Our target is the bacterial penicillin-binding protein activator LpoB: MLNHPKTFLLAGISLLLAGCSGSVSPTEFANPQFDFGFVERVAVIPFENLTRDQNAGRRASRIMATELLASGALDVVEAGEVQAALAKRPGATYGRIAIPSKEDVLTLGQELNVQALILGTVAQSETLRSGRVGIPVVTIDARMVETETGTTVWAATHTEKGSSFSAKVLGTSGTPISETTRLCVRQLLKSLVE

We start from a minibinder of 81 residues: MELRELTEEERRKERKDYREMQRQAFEELDRAKAEGASEEEQEEMFAEAFRRFAEKYGPHPNSDKKEEAFMRSFRRWRRRQ

In silico complex, binder last:
């Protein structure tokens, strides 16, 4: 490698290309055939929580609903109305909605008057120790399922780490888990509402 | 300004026409890219397709949101290139 200076010269300009260092983008899918402009109203279904942070699911769901409303792209059903509709389902245990059946999606779509559902899972929500500071880390999987056919039309996965650099340099605590969750949700939503 | 809402029948027809316009717009976009169109030319072609479609239905509630969503689909397509 070091013995090929001509090839290395082309690769050696990479110091300035370090400015291309990865802001990590979400892994995402969006159905190119789906007419997203006809999704006017959505319901956020409470997120599944796979973490030891007992509040992670509720926190992520609430933030998702708020960020969707703030985007101005979609109307969002009130959480209480979602809860009431979920309570009517046969065998309704709140935490059992992983991938709803086509019939469940269609029924909820009609009952809530929404064109799509937002589903999600919090796969990581914790504060990692790095020396004398904590580093909040949040991983969320989210998807949109349209209610006419039960098809997933958008999905995204993202991991957000709170500011560890600022905490170490300034001696302040890192970004709270709630702020890290909000930033994670904002990154997820870029491909849906930006 | 007061905007007229589309009837349910008009809305179904609008959605069908939108889907066809979208399909055609992506075909034109793929062709233009293959022929060497710049990113700016690609974006303008895609936006023009929506403007032609929108003339059929006039302004109505959520017209602007439909346009925004249509242009988001261009940005998604671009990211996959």
């Amino acid at each position: 490698m070091l013995n090929h200076p001509k090839t290395f010269l082309l690769a050696g300009i990479s110091l300035l290309l370090a400015g291309c260092s990865g802001s990590v983008s979400p892994t995402e899918f969006a159905n190119p055939q789906f007419d997203f402009g006809f999704v006017e109203r959505v319901a956020v279904i409470p997120f599944e929580n796979l973490t030891r942070d007992q509040n992670a699911g509720r926190r992520a769901s609430r933030i998702m609903a708020t960020e969707l409303l703030a985007s101005g792209a979609l109307d969002v059903v009130e959480a209480g109305e979602v809860q009431a509709a979920l309570a009517k389902r046969p065998g309704a245990t709140y935490g059992r909605i992983a991938i709803p059946s086509k019939e469940d999606v269609l029924t909820l779509g009609q009952e809530l008057n929404v064109q799509a559902l937002i589903l999600g899972t919090v796969a990581q929500s914790e504060t990692l120790r790095s020396g004398r500071v904590g580093i909040p880390v949040v991983t969320i999987d989210a998807r949109m399922v349209e209610t006419e056919t039960g098809t997933t039309v958008w999905a995204a996965t993202h991991t957000e780490k709170g500011s560890s650099f600022s905490a170490k340099v300034l001696g302040t605590s890192g970004t709270p888990i709630s702020e890290t969750t909000r930033l994670c949700v904002r990154q997820l939503l870029k491909s849906l509402v930006e | 300004m007061e905007l007229r809402e589309l009837t349910e029948e008009e809305r179904r027809k609008e959605r069908k026409d939108y889907r066809e316009m979208q399909r055609q717009a992506f075909e034109e976009l793929d062709r233009a890219k293959a022929e060497g169109a710049s990113e700016e030319e690609q974006e303008e072609m895609f936006a023009e397709a929506f403007r032609r479609f929108a003339e059929k239905y006039g302004p109505h509630p959520n017209s602007d949101k439909k346009e925004e969503a249509f242009m988001r689909s261009f940005r998604r397509w671009r990211r996959r290139q």

The site centres on the target's Phe36, Gly37 and Phe38, with the acidic Asp35, Glu40 and Glu148 close by. The binder's first helix lies against Phe38 and meets those acids with arginines, while its third helix reaches Phe36 and the target's C-terminal residues. Every structure here is modelled, and any gain, loss or lack of change in binding is a computed estimate, not a measurement. Each variant is made from, and compared with, the best design so far, which we'll call the parent.

Let's begin with E14R, in the first helix, where the binder's Glu14 rests against the target's Phe38. This variant is predicted to bind more weakly, so we keep the parent. The new arginine forms a salt bridge with the target's Glu40, but the binder shifts, and its Arg15 abandons Asp35 and Glu148 for Glu40 too. That exchange may cost more than it brings.

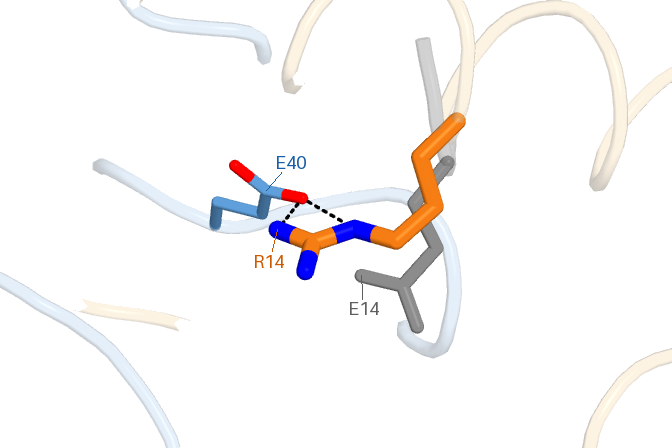
E14R beside the target's Glu40, with the old side chain gray, the new one orange and the target blue. Dashes in these pictures mark polar contacts in a single prediction; some don't hold up in repeat predictions, and the text doesn't count them.

Now take E14A, R15K, R19L and K66E together. In the parent, Glu14, Arg15 and Lys66 touch the target's Phe38, and Arg15 and Arg19 each pair with its Asp35 and Glu148. The combination is predicted to be very harmful. No reliable binding pose emerges. Removing positive charge beside an acidic surface is a plausible cause, though we can't single out one substitution.

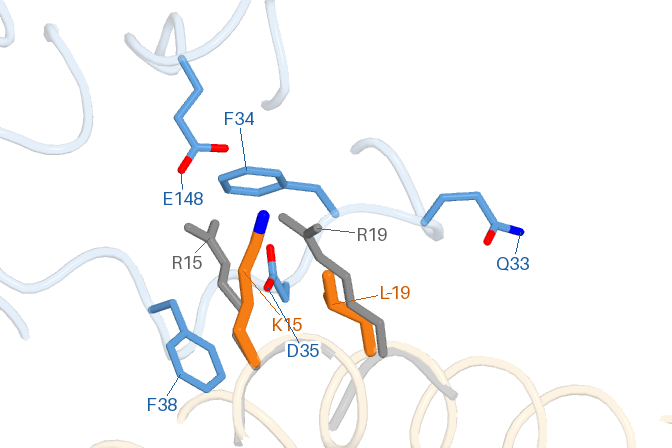
R15K and R19L, overlaid on the parent's pose near the target's Asp35, Phe38 and Glu148.

Another variant combines R15M, R19P, R76K and R80Y. Arg15 and Arg19 make the salt bridges we just met. In the third helix, Arg76 lies against the target's Phe36 and hydrogen-bonds to the backbone of Ser191, while Arg80 grazes Ala30 and Pro32. Predicted binding is far weaker, and the binder can't be placed with confidence. Lost salt bridges could explain this, as could a proline disrupting the first helix.

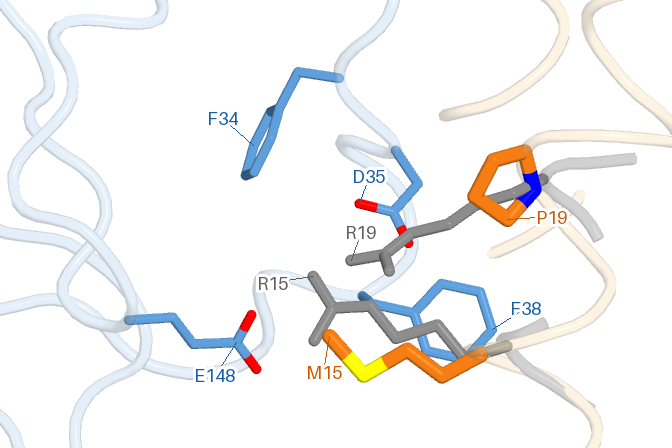
R15M and R19P, overlaid on the parent's pose near the target's Asp35, Phe38 and Glu148.

What about R76L alone, replacing the arginine that touches the target's Phe36 and Ser191? This substitution is predicted to be helpful, and we carry it forward. Leu76 settles against the target's Ala30 and Pro32, and the binder's Gln22 and Phe26 pick up contacts around Pro32 and Gln33. The new packing may outweigh the losses, which include the hydrogen bond from the binder's Asn62 to Glu40.

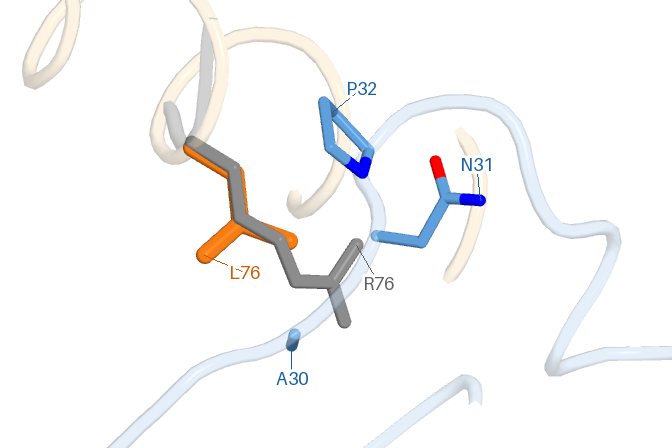
R76L with the target's Ala30, Asn31 and Pro32.

On that parent we try S73D, L76R and R78V. Ser73 touches the target's Pro32, Leu76 touches Ala30 and Pro32, and Arg78 has no lasting contact. The variant is predicted to bind more tightly and becomes the parent. Arg76 returns to the target's Phe36 and Ser191, Asp73 brushes Phe36, and Val78 has no steady partner. The binder's Asn62 also regains its bond to Glu40. With Arg76 restored, only S73D and R78V distinguish this design from the start, and their sparse contacts don't explain the gain.

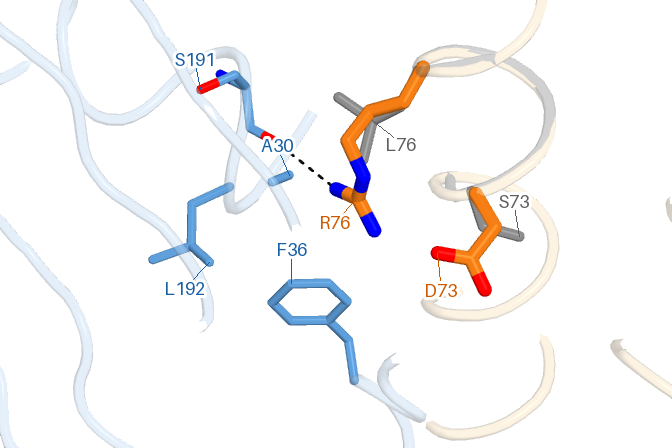
L76R and S73D with the target's Ala30, Phe36, Ser191 and Leu192.

Next come E14R, M45I and N62Q. Glu14 leans on the target's Phe38, Asn62 hydrogen-bonds to its Glu40, and Met45, in the second helix, has no regular contact. This set is predicted to bind much more weakly, with no dependable pose. E14R was unfavorable earlier, but the others could contribute.

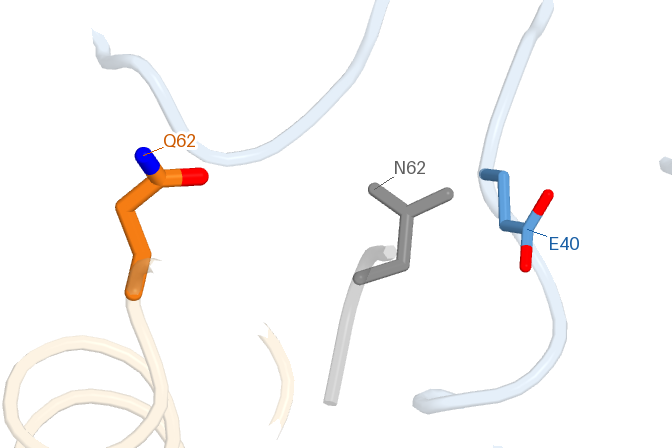
N62Q, overlaid on the parent's pose beside the target's Glu40.

R80L changes a residue near the binder's end that only skims the target's Ala30 and Pro32. It is predicted to be very harmful, leaving no convincing pose. Such light contact hardly accounts for this, though arginine's charge or reach may matter.

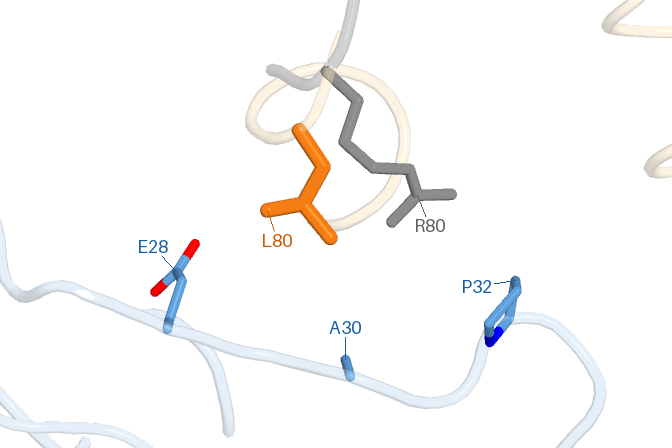
R80L with the target's Glu28, Ala30 and Pro32.

Now E14R and N62Q return, joined by K65R. Glu14 and Asn62 still meet the target's Phe38 and Glu40, and Lys65 just reaches its loop from Gly72 to Asp75. The prediction is much weaker binding. Without a trustworthy pose, we can't divide the blame among the three.

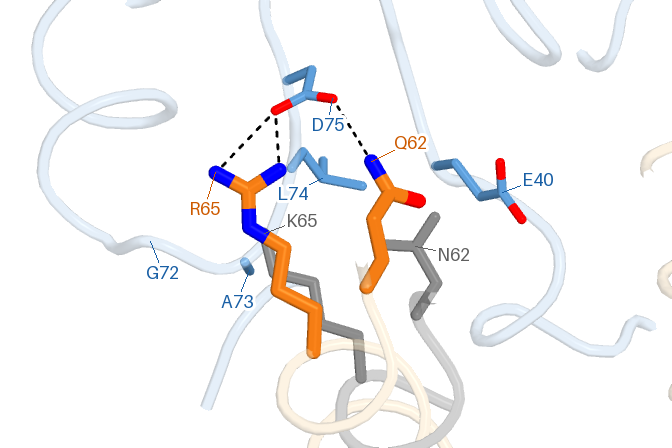
K65R and N62Q with the target's Glu40 and Gly72 through Asp75.

Take N62Q by itself, lengthening the amide side chain that hydrogen-bonds to the target's Glu40. It is predicted to be strongly harmful. Gln62 loses the bond and scarcely meets Glu40, which suggests that the extra carbon fits poorly in this parent's pose.

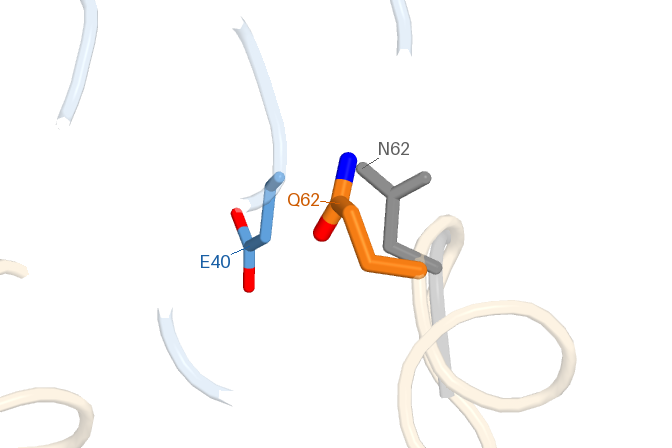
N62Q beside the target's Glu40.

E14V puts a branched, nonpolar side chain where the binder's Glu14 touches the target's Phe38. The variant is predicted to bind far more weakly and finds no clear pose. Valine suits helices poorly, but helix-friendly arginine also lost here, so the glutamate itself may help position this arginine-rich helix.

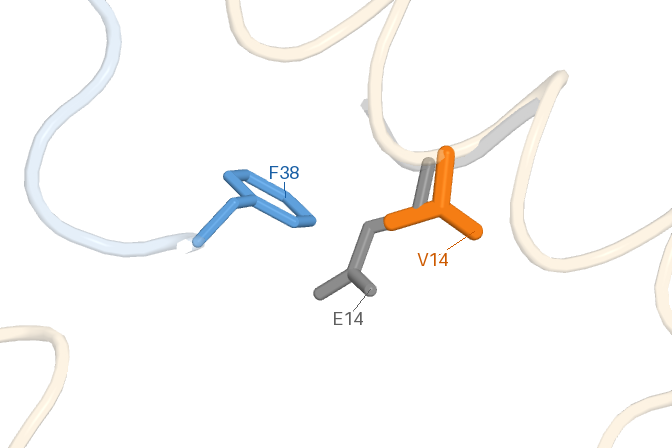
E14V, overlaid on the parent's pose beside the target's Phe38.

Consider R15M, Y18F and R80G. Arg15 pairs with the target's Asp35 and Glu148, Tyr18 lies across Asp35 and Phe38, and Arg80 lightly touches Ala30 and Pro32. Together, the substitutions are predicted to be very harmful, and the placement becomes uncertain. Two positive charges and a hydroxyl disappear at once, and any of them might matter.

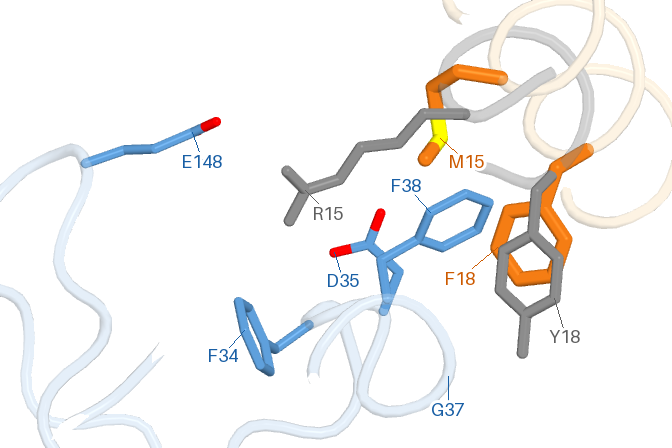
R15M and Y18F, overlaid on the parent's pose near the target's Asp35, Phe38 and Glu148.

T7S removes one methyl group from a binder loop residue that has no steady contact with the target. Binding is predicted to be far weaker, with no reliable pose. The contacts offer no explanation.

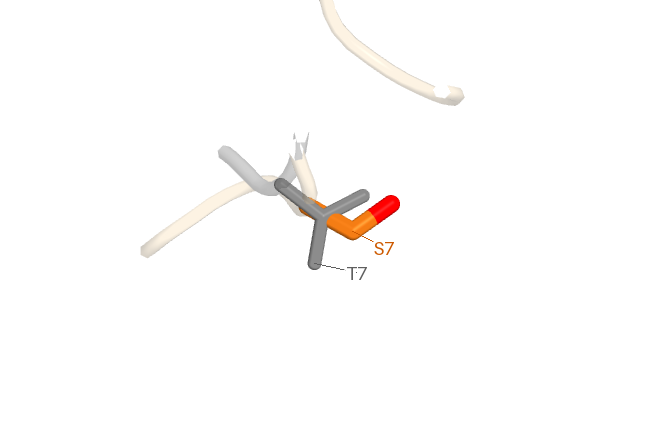
T7S, overlaid on the parent's pose, with no target residue near enough to draw.

Now we combine Q22H, N62Q, S63T and K65R. Gln22 hydrogen-bonds to the backbone of the target's Phe34, and Asn62 to its Glu40. Ser63 has no stable contact, and Lys65 grazes the target's loop from Gly72 to Asp75. This variant is predicted to bind more tightly, and all four substitutions go forward. Arg65 hydrogen-bonds to the backbone of Gly72, lies along Ala73 and Leu74, and forms a salt bridge with Asp75. His22 meets Asp35, Gln62 rests against Glu40, and Thr63 has no steady partner. The binder also shifts, so that its Arg15 pairs with Glu40 instead of Asp35, and its Glu14 leaves Phe38 and approaches the like charge of Glu40.

Arginine's broad, charged tip suits a loop offering both a backbone carbonyl and an acid, so it is tempting to credit Arg65. But remember that K65R and N62Q fared badly alongside E14R, as did N62Q alone. Their value seems to depend on their neighbours and on the pose.

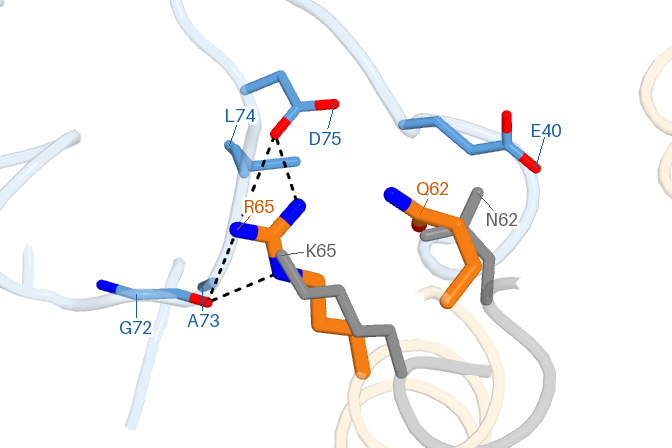
K65R and N62Q with the target's Glu40, Gly72, Ala73, Leu74 and Asp75.

From this parent we make E8R, R72N and R80Y. Glu8 brushes the target's Asn113. Arg72 hydrogen-bonds to the backbone of its Leu192 and Val193, while Arg80 now bonds to the backbone of Ala30 and touches Pro32. The set is predicted to be very harmful, with no credible pose. Losing backbone bonds at two separate spots is a likely reason, though nothing here isolates it.

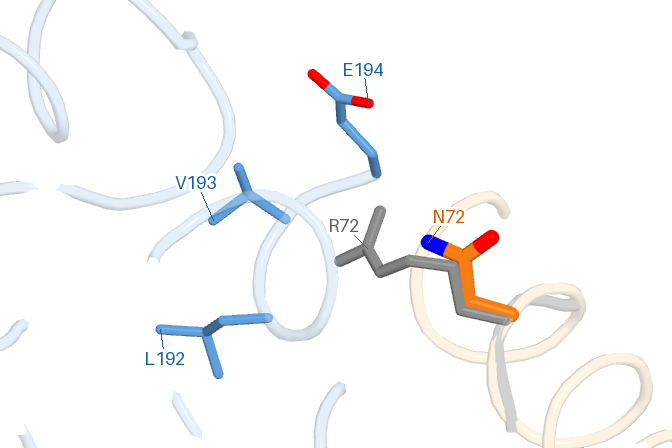
R72N, overlaid on the parent's pose near the target's Leu192, Val193 and Glu194.

R75E reverses the charge of a third-helix residue that only just meets the target's Glu194. The variant is predicted to bind much more weakly and can't be placed reliably. Repulsion between the two glutamates may be responsible.

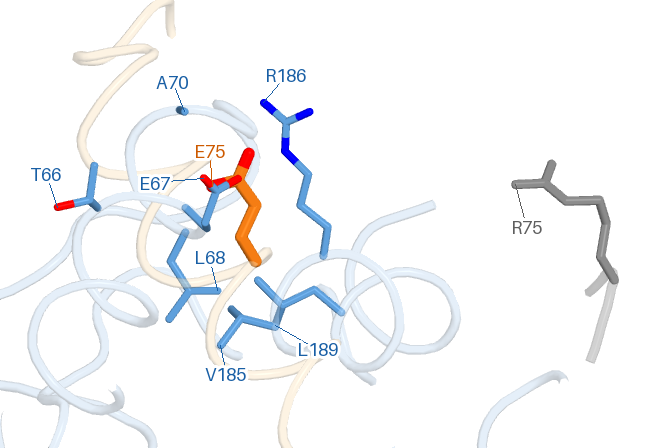
R75E, overlaid on the parent's pose, with target residues including Glu67, Arg186 and Leu189.

The best design therefore carries Q22H, N62Q, S63T, K65R, S73D and R78V. Its interface is modelled with confidence, and it is predicted to bind far more tightly than the starting design.

Here is its sequence: MELRELTEEERRKERKDYREMHRQAFEELDRAKAEGASEEEQEEMFAEAFRRFAEKYGPHPQTDRKEEAFMRDFRRWVRRQ

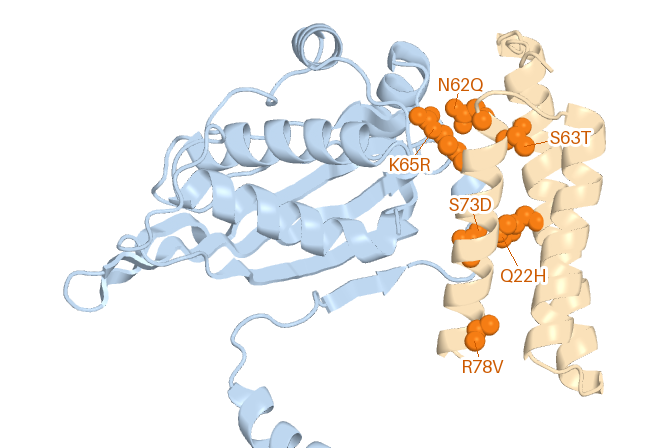
The whole complex, with the target pale blue, the binder pale orange and the side chains that differ from the start as orange spheres.

So what does this target want? The predictions favor long, positively charged side chains around its two phenylalanines. On the binder's first helix, that means Arg11 and Arg15 for the target's Glu40, Arg19 for Asp35 and Glu148, the aromatic Tyr18 against Gly37 and Phe38, and His22 against Asp35. On the third helix, they favor arginines that reach the target's backbone: Arg65 at Gly72, with a salt bridge to Asp75, Arg72 and Arg76 at the C-terminal stretch, and Arg80 at Ala30. The binder's Lys66 adds a salt bridge to Glu40, while its Ala69, Asp73 and Arg76 surround Phe36. Leucine also works at position 76, using the nonpolar patch at Ala30 and Pro32.

The predictions argue against stripping positive charge from the first helix, putting an acid at position 75, or replacing Glu14, Arg80 or even Thr7 simply because their contacts look unimportant. At position 62 they prefer asparagine in a direct comparison, and accept glutamine only in the company of His22, Thr63 and Arg65, so those four are best carried as a group.